Antibody Fv variants against chorismate mutase

The target was chorismate mutase from the Terrabacteria group.

Target sequence: MSAGQPYQACRGIRGATSVAANTSEDILEATDQLLRVLSELNHLDPDDIASAVFTTTPDLTATFPAIAARDLGWGDVPLLCSHEMAVPGALTNVVRVLLHVNTALGPRDLRHVYLGDAKSLRPDWGIADDELASLLARQPEAVNS

Starting Fv, numbered sequentially along each chain: VH: QVQLQESGPGLVKPSETLSLTCTVSGFDVSFSQLHWVRQAPGKGLEWLGVILGDGITFYNTPFTSRLTISVDTSKNQFSLKLSSVTAADTAVYYCARSLHSALVHWGQGTLVTVSS VL: EIVLTQSPDFQSVTPKEKVTITCRASQSVSINLHWYQQKPDQSPKLLIKHATELQSGIPSRFSGSGSGTDFTLTINSLEAEDAATYYCQQMGKSPYTFGQGTKLEIK

The predicted pose of the binder on its target:
């Protein structure tokens, strides 16, 4: 490690979203949206992503969510897809992701993302929907626009 | 069949707000990535921004202070407002839907002229 | 912002010849680069997605190659209806920029 470079650690970032239907198109679109929000909010560089693990609820079987990551340009990121536990009463039509990233940021500086019906799964250190929208958009001037 | 159709005034005065609506059929806006792209006469394509199914937007840098993209899920429509327009905003405006990162479905485009 | 530079800006070509158009990105976009065709007074039409994947309904004389920063659209055996303007676009990182366009005309 050269002098002047901050120390990096491997940190986890979580995300989840809901999928409209069990089709390849809908799974990939929902995953693409989730990954774009995670990437923008955390300023991710694919070269710093050590791995990404995707899970789906058992009702999603049409394709691999990881295809959306490759299509986004994460072709060198190790990717894994799995189904999650079929727990009675759990949400259906959900894709989750766990990213492992090399970063100098602490765990409280990383932003977890929960979209669609998956908003009910937010951890305590996630962000609110209105805060997420504000962080991803440039703030308009105080005058009307 | 998937269709996108732009509508709105073809003439807008300088300093006013350009407002367009895209009416879509064949898919649900609430699960889609929906874009606005414009093309000044004789010029190339310019990406303006996108709205995601959850209402999250990304805008092209020069437009972040003037552009608003919004969705109306009850009408299956999404819209563009561009404030403080000048003659440089004269263009054909396209709405488009992306699938797997590519702009697969396009509206026919509508010319908006900014003139006194 | 990722700048896409196409070459050439304009090319006059003879039918049945091979045509090559290039797109160079100012930084890597991996495979997230797409090609569109636009004929006069028409909307753009997707030809190639993810650098190399031919879109459904597009003739096989069109092909794409490349990854990272250097991409190529090839038309093998040009036909008269291929006279159009061609654009590359990246959608890997917002803002999702287009190249400046390449106009092909038939001699």
């Amino acid at each position: 490690m050269s002098a002047g470079q901050p120390y990096q650690a491997c940190r986890g970032i979580r995300g989840a979203t809901s999928v409209a239907a069990n089709t390849s198109e809908d799974i990939l679109e929902a995953t693409d949206q989730l990954l774009r929000v995670l990437s923008e909010l955390n300023h991710l560089d694919p070269d710093d992503i050590a791995s990404a693990v995707f899970t789906t609820t058992p009702d999603l079987t049409a394709t691999f969510p990881a295809i959306a990551a490759r299509d986004l340009g994460w072709g060198d990121v190790p990717l894994l897809c799995s189904h999650e536990m079929a727990v009675p009463g759990a949400l259906t039509n959900v894709v989750r992701v766990l990213l492992h990233v090399n970063t100098a940021l602490g765990p409280r500086d990383l932003r977890h993302v929960y979209l669609g019906d998956a908003k009910s799964l937010r951890p305590d250190w996630g962000i609110a929907d209105d805060e997420l929208a504000s962080l991803l958009a440039r703030q308009p001037e105080a005058v009307n626009s | 069949q998937v269709q996108l159709q732009e509508s709105g005034p073809g003439l807008v005065k300088p300093s006013e707000t350009l407002s367009l609506t895209c009416t879509v059929s064949g898919f649900d806006v609430s699960f889609s990535q929906l874009h606005w792209v414009r093309q000044a006469p004789g010029k190339g394509l310019e990406w303006l921004g996108v709205i995601l199914g959850d209402g999250i937007t990304f805008y092209n840098t020069p437009f972040t202070s003037r552009l608003t993209i919004s969705v109306d899920t009850s009408k299956n429509q999404f819209s563009l407002k561009l404030s403080s327009v000048t003659a440089a905003d004269t263009a054909v405006y396209y709405c488009a839907r992306s699938l797997h990162s590519a702009l697969v479905h396009w509206g026919q485009g509508t010319l908006v002229t900014v003139s006194s | 912002e990722i700048v896409l530079t196409q070459s050439p800006d304009f090319q006059s070509v003879t039918p049945k010849e091979k045509v090559t158009i290039t797109c160079r990105a100012s930084q890597s976009v991996s495979i997230n680069l797409h090609w569109y065709q636009q004929k006069p007074d028409q909307s753009p039409k997707l030809l190639i997605k993810h650098a190399t994947e031919l879109q459904s309904g597009i003739p096989s004389r069109f092909s794409g190659s490349g990854s990272g920063t250097d991409f190529t659209l090839t038309i093998n055996s040009l036909e008269a209806e291929d006279a159009a303007t061609y654009y590359c676009q990246q959608m890997g990182k917002s803002p999702y920029t287009f190249g400046q366009g390449t106009k092909l005309e038939i001699k």

All structures and binding outcomes here are predictions, with no measurements behind them.

The first mutant, light Y96S, ranked far lower than the starting design, which served as the parent. Light Tyr96 in CDR-L3 had formed a hydrogen bond to target Arg36, and with serine the complex could not be modelled reliably. Serine keeps a hydroxyl, but probably lacked the reach and the ring needed to present it to the arginine.

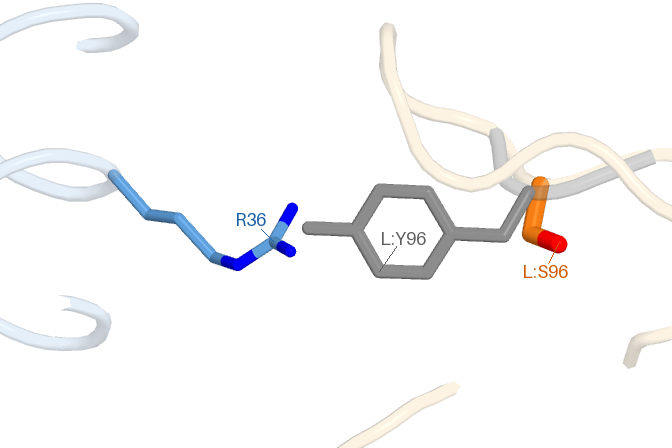
Light Y96S overlaid on the parent's pose, with the old side chain in gray, the new one in orange and target Arg36 in blue. In every panel, a dashed line is a polar contact in that particular model; the description keeps to bonds found in a majority of the models.

Heavy F31S was predicted to bind much more weakly. In the parent, this CDR-H1 phenylalanine rested against target Ala20, whereas the mutant had no dependable binding geometry. A small polar side chain would presumably have left that nonpolar spot uncovered.

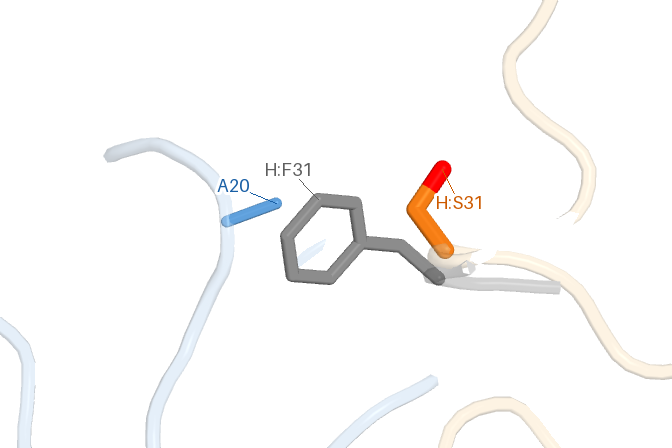
Heavy F31S overlaid on the parent's pose beside target Ala20.

With heavy S101E, computed binding went down sharply. Heavy Ser101 in CDR-H3 had been hydrogen bonded to target Arg36. Glutamate could in principle pair with that arginine, but no trustworthy arrangement emerged. Its extra length, or repulsion from nearby target Asp32 and Asp71, may have outweighed any attraction.

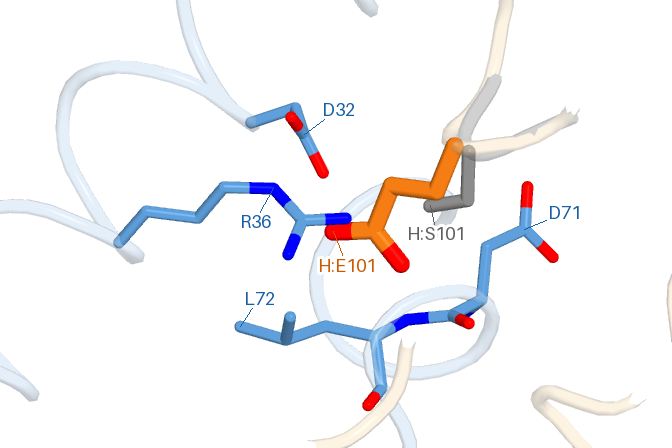
Heavy S101E on the parent's pose, with target Asp32, Arg36, Asp71 and Leu72.

The predicted effect of light H50Y was strongly negative. The CDR-L2 histidine had lain against target Asp71, and the placement of the mutant was uncertain. The larger tyrosine may have been hard to accommodate next to the aspartate.

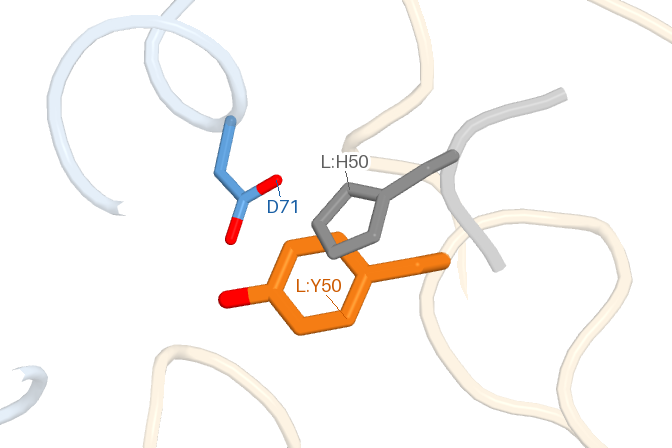
Light H50Y next to target Asp71.

Light S94H made the modelled interaction much weaker. This CDR-L3 serine had only grazed target Glu40, yet the histidine mutant could not be placed with confidence. So faint a contact did not explain the size of the drop, although crowding by the ring was a possibility.

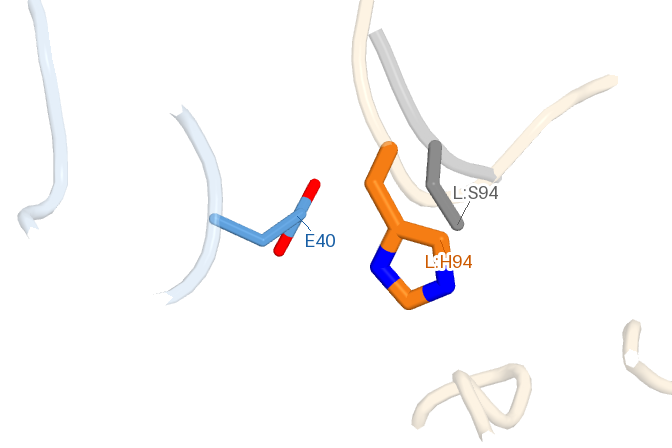
Light S94H with target Glu40.

Light I31W ranked well below the parent, by a wide margin. The isoleucine in CDR-L1 had made only marginal contact with target Arg70 and Asp71, and tryptophan yielded no reliable complex. With little contact to lose, the bulk of the indole seemed the likelier cause.

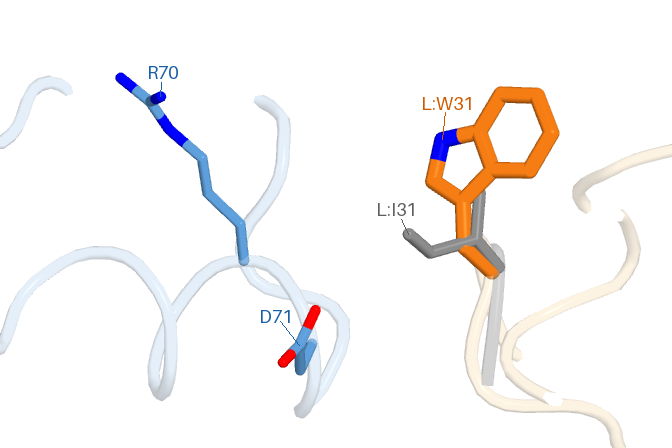
Light I31W near target Arg70 and Asp71.

Computed binding fell steeply for heavy R97G. Heavy Arg97 in CDR-H3 had formed a salt bridge with target Glu25, and the mutant's binding mode was unresolved. Glycine removed the positive charge needed for that pairing and may also have loosened the loop.

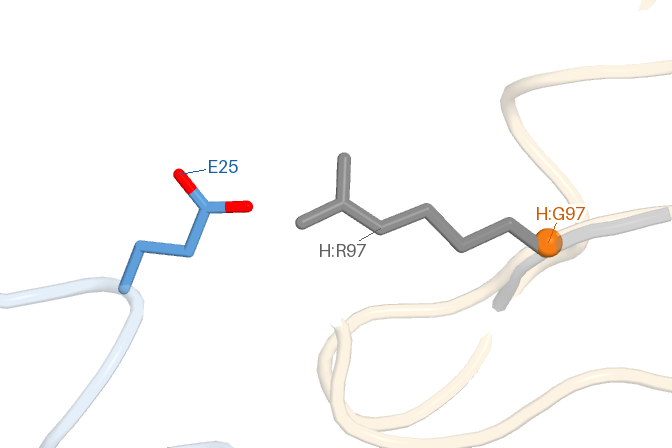
Heavy R97G superimposed on the parent's pose, with target Glu25.

Heavy T57K ranked lower than the parent. At this CDR-H2 position, threonine and lysine alike only brushed target Leu136, while neighbouring heavy Ile56 gained a contact with target Leu115. These contacts did not account for the decline.

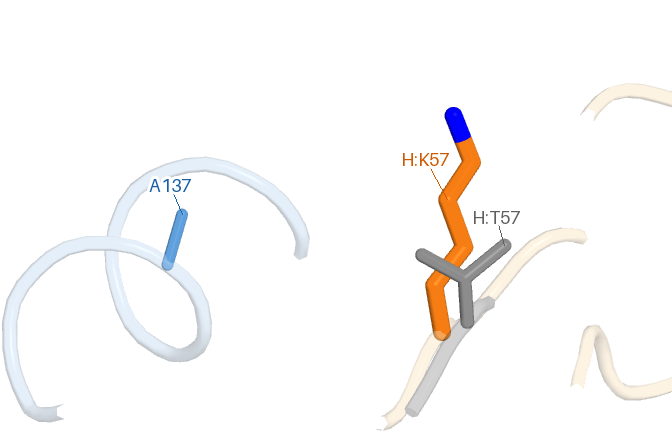
Heavy T57K near target Ala137.

Light Y96F was predicted to bind far more weakly. Phenylalanine lacks the hydroxyl with which tyrosine could bond to target Arg36, and the mutant gave no convincing complex. Taken with the serine result, this suggested that neither a ring nor a hydroxyl sufficed alone, and that the position needed the two together.

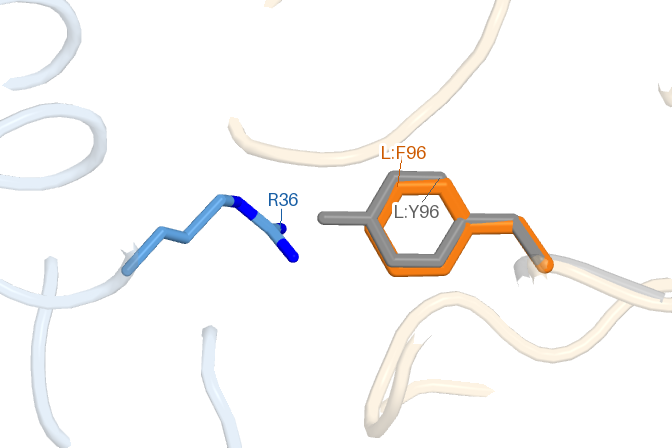
Light Y96F laid over the parent's pose, with target Arg36.

For heavy S101R, the modelled interaction became far weaker. The serine's hydrogen bond to target Arg36 gave way to a structure too uncertain to interpret. Since long side chains of either charge had now fared badly, limited room in this part of CDR-H3 was a simpler explanation than the sign of the charge.

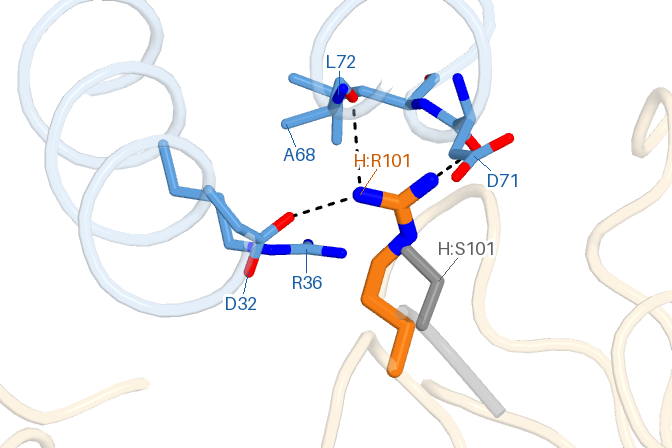
Heavy S101R among target Asp32, Arg36, Ala68, Asp71 and Leu72.

Heavy I56E had a large negative predicted effect. The CDR-H2 isoleucine had nestled against target Val37 and Leu136, both on helices, and the glutamate mutant had no well-defined position on the target. Burying a carboxylate against such a hydrophobic patch would be expected to cost hydration with little in return.

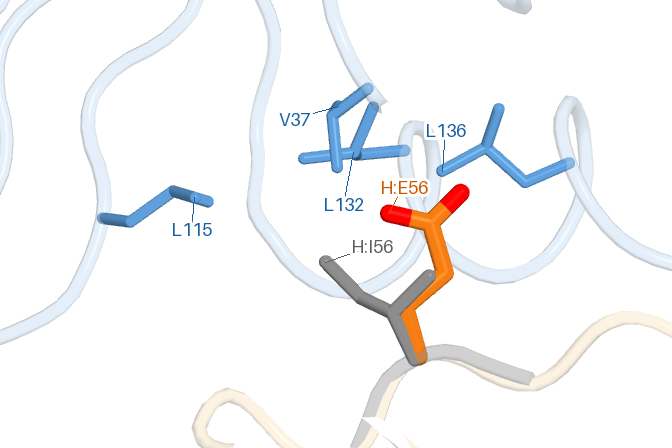
Heavy I56E on the parent's pose, with target Val37, Leu115, Leu132 and Leu136.

Heavy F31I ranked far lower. It replaced the ring lying on target Ala20 with a branched aliphatic group, and no credible complex resulted. Both serine and isoleucine had fallen short here, which implied that the size or flat shape of phenylalanine mattered beyond hydrophobicity alone.

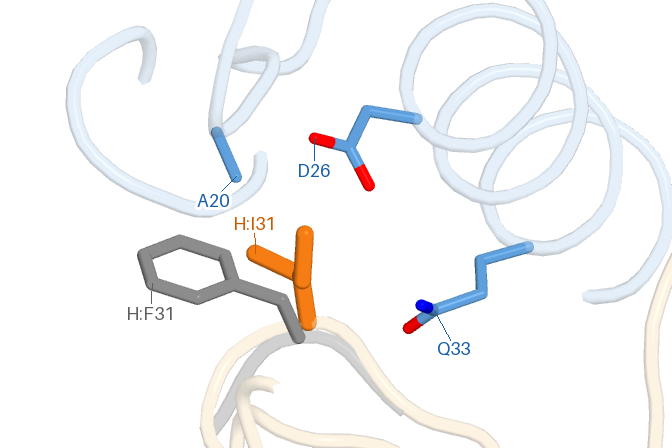
Heavy F31I overlaid on the parent's pose, with target Ala20, Asp26 and Gln33.

Heavy H100L brought computed binding down a long way. This CDR-H3 histidine had leaned on target Leu28 while its backbone formed a hydrogen bond to target Glu29. The mutant could not be positioned reliably. Leucine might have kept both kinds of contact, so the reason remained unclear.

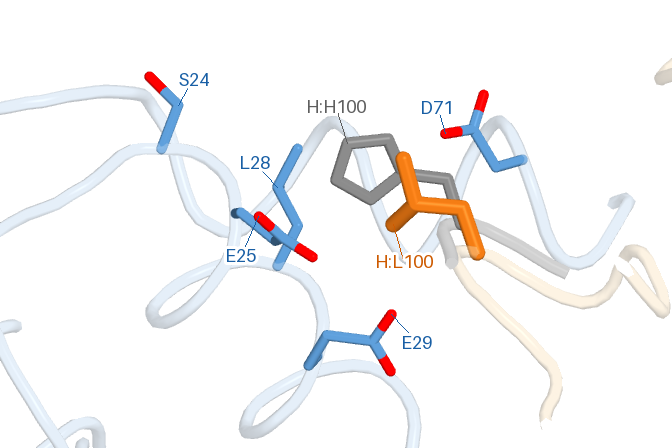
Heavy H100L with target Ser24, Glu25, Leu28, Glu29 and Asp71.

Light N32V was predicted to bind much more tightly and replaced the starting design as the parent. The CDR-L1 asparagine had formed hydrogen bonds to the backbone of target Asp71 and Leu72 and had also sat against Leu72. Valine kept only the nonpolar contact with that leucine. Elsewhere, the backbone of heavy Phe31 gained a hydrogen bond to target Gln33, and the backbone of heavy His100 lost its bond to target Glu29. A compact hydrophobic side chain may have suited the leucine better than an amide, whose hydrogen bonds must repay the cost of shedding water. The heavy chain changes suggested that a small shift in overall fit could also have contributed.

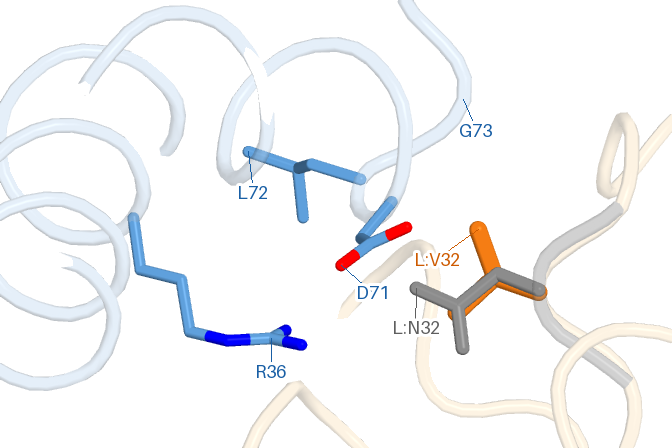
Light N32V with target Arg36, Asp71, Leu72 and Gly73.

On the parent carrying light N32V, light Y96D made the modelled interaction much weaker. Aspartate exchanged the tyrosine's hydrogen bond to target Arg36 for a salt bridge. However, the backbone hydrogen bonds from light Met91 to target Arg36 and from light Ser94 to target Glu40, both present in this parent, disappeared. Charge pairing apparently could not make up for a disturbed CDR-L3. As with serine and phenylalanine, the result pointed to a need for the whole tyrosine side chain.

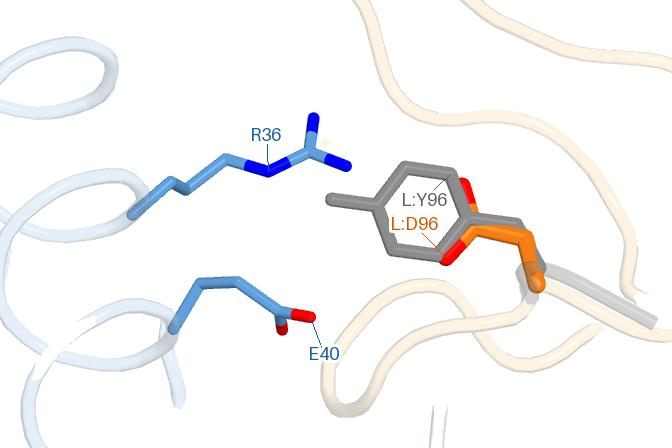
Light Y96D beside target Arg36 and Glu40.

Heavy G53I, made on the same parent, ranked higher and was kept. The CDR-H2 glycine had formed a hydrogen bond to target Gln33 through its backbone. Isoleucine preserved that bond and added side-chain contact with target Gln33 and Leu115. The gain plausibly came from filling space that glycine had left empty while leaving the backbone interaction intact.

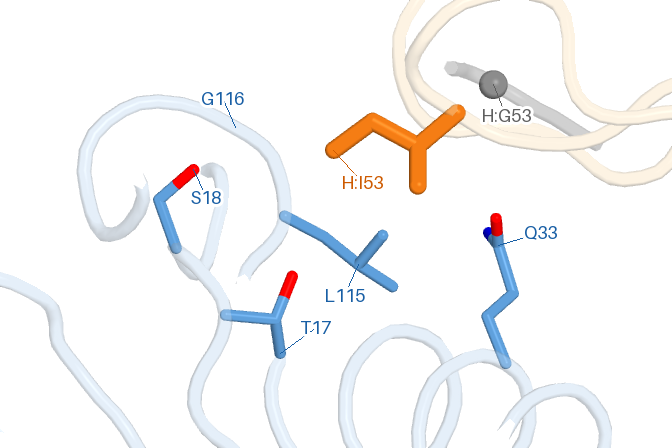
Heavy G53I with target Thr17, Ser18, Gln33, Leu115 and Gly116.

The best design overall carried light N32V/heavy G53I. It ranked far higher than the starting design, and its interface was predicted with confidence.

Final Fv sequence: VH: QVQLQESGPGLVKPSETLSLTCTVSGFDVSFSQLHWVRQAPGKGLEWLGVILIDGITFYNTPFTSRLTISVDTSKNQFSLKLSSVTAADTAVYYCARSLHSALVHWGQGTLVTVSS VL: EIVLTQSPDFQSVTPKEKVTITCRASQSVSIVLHWYQQKPDQSPKLLIKHATELQSGIPSRFSGSGSGTDFTLTINSLEAEDAATYYCQQMGKSPYTFGQGTKLEIK

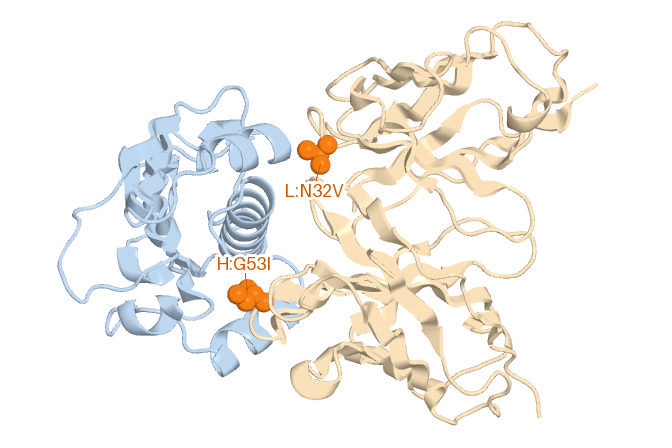
The final complex, with the target in pale blue, the binder in pale orange and the light N32V/heavy G53I side chains as orange spheres.

The predictions favored a binder with closely fitted polar partners for the helical stretch of the target from Glu25 to Glu40. In the final model, heavy Arg97 supplied a positive charge for target Glu25, and heavy Gln33, which was never varied, formed hydrogen bonds to target Glu29 and Asp32. Target Arg36 was held by heavy Ser101, light Tyr96 and the backbone of light Met91. There the preference was for a small hydroxyl side chain at heavy 101 and an intact tyrosine at light 96.

Around this polar centre, the predictions favored nonpolar side chains of matching shape: an aromatic ring at heavy 31 over target Ala20, isoleucine at heavy 53 against target Gln33 and Leu115, isoleucine at heavy 56 on target Val37, Leu132 and Leu136, and valine at light 32 against target Leu72. Heavy Phe58 also covered target Val37 and Leu136, and heavy Asp54 formed a salt bridge with target Lys119, though neither position was tested. The predictions argued against extra bulk at light 31, 50 and 94, long charged residues at heavy 57 and 101, a carboxylate at heavy 56 and leucine in place of heavy His100. They also disfavored gaining a salt bridge to target Arg36 at the expense of the surrounding hydrogen bonds.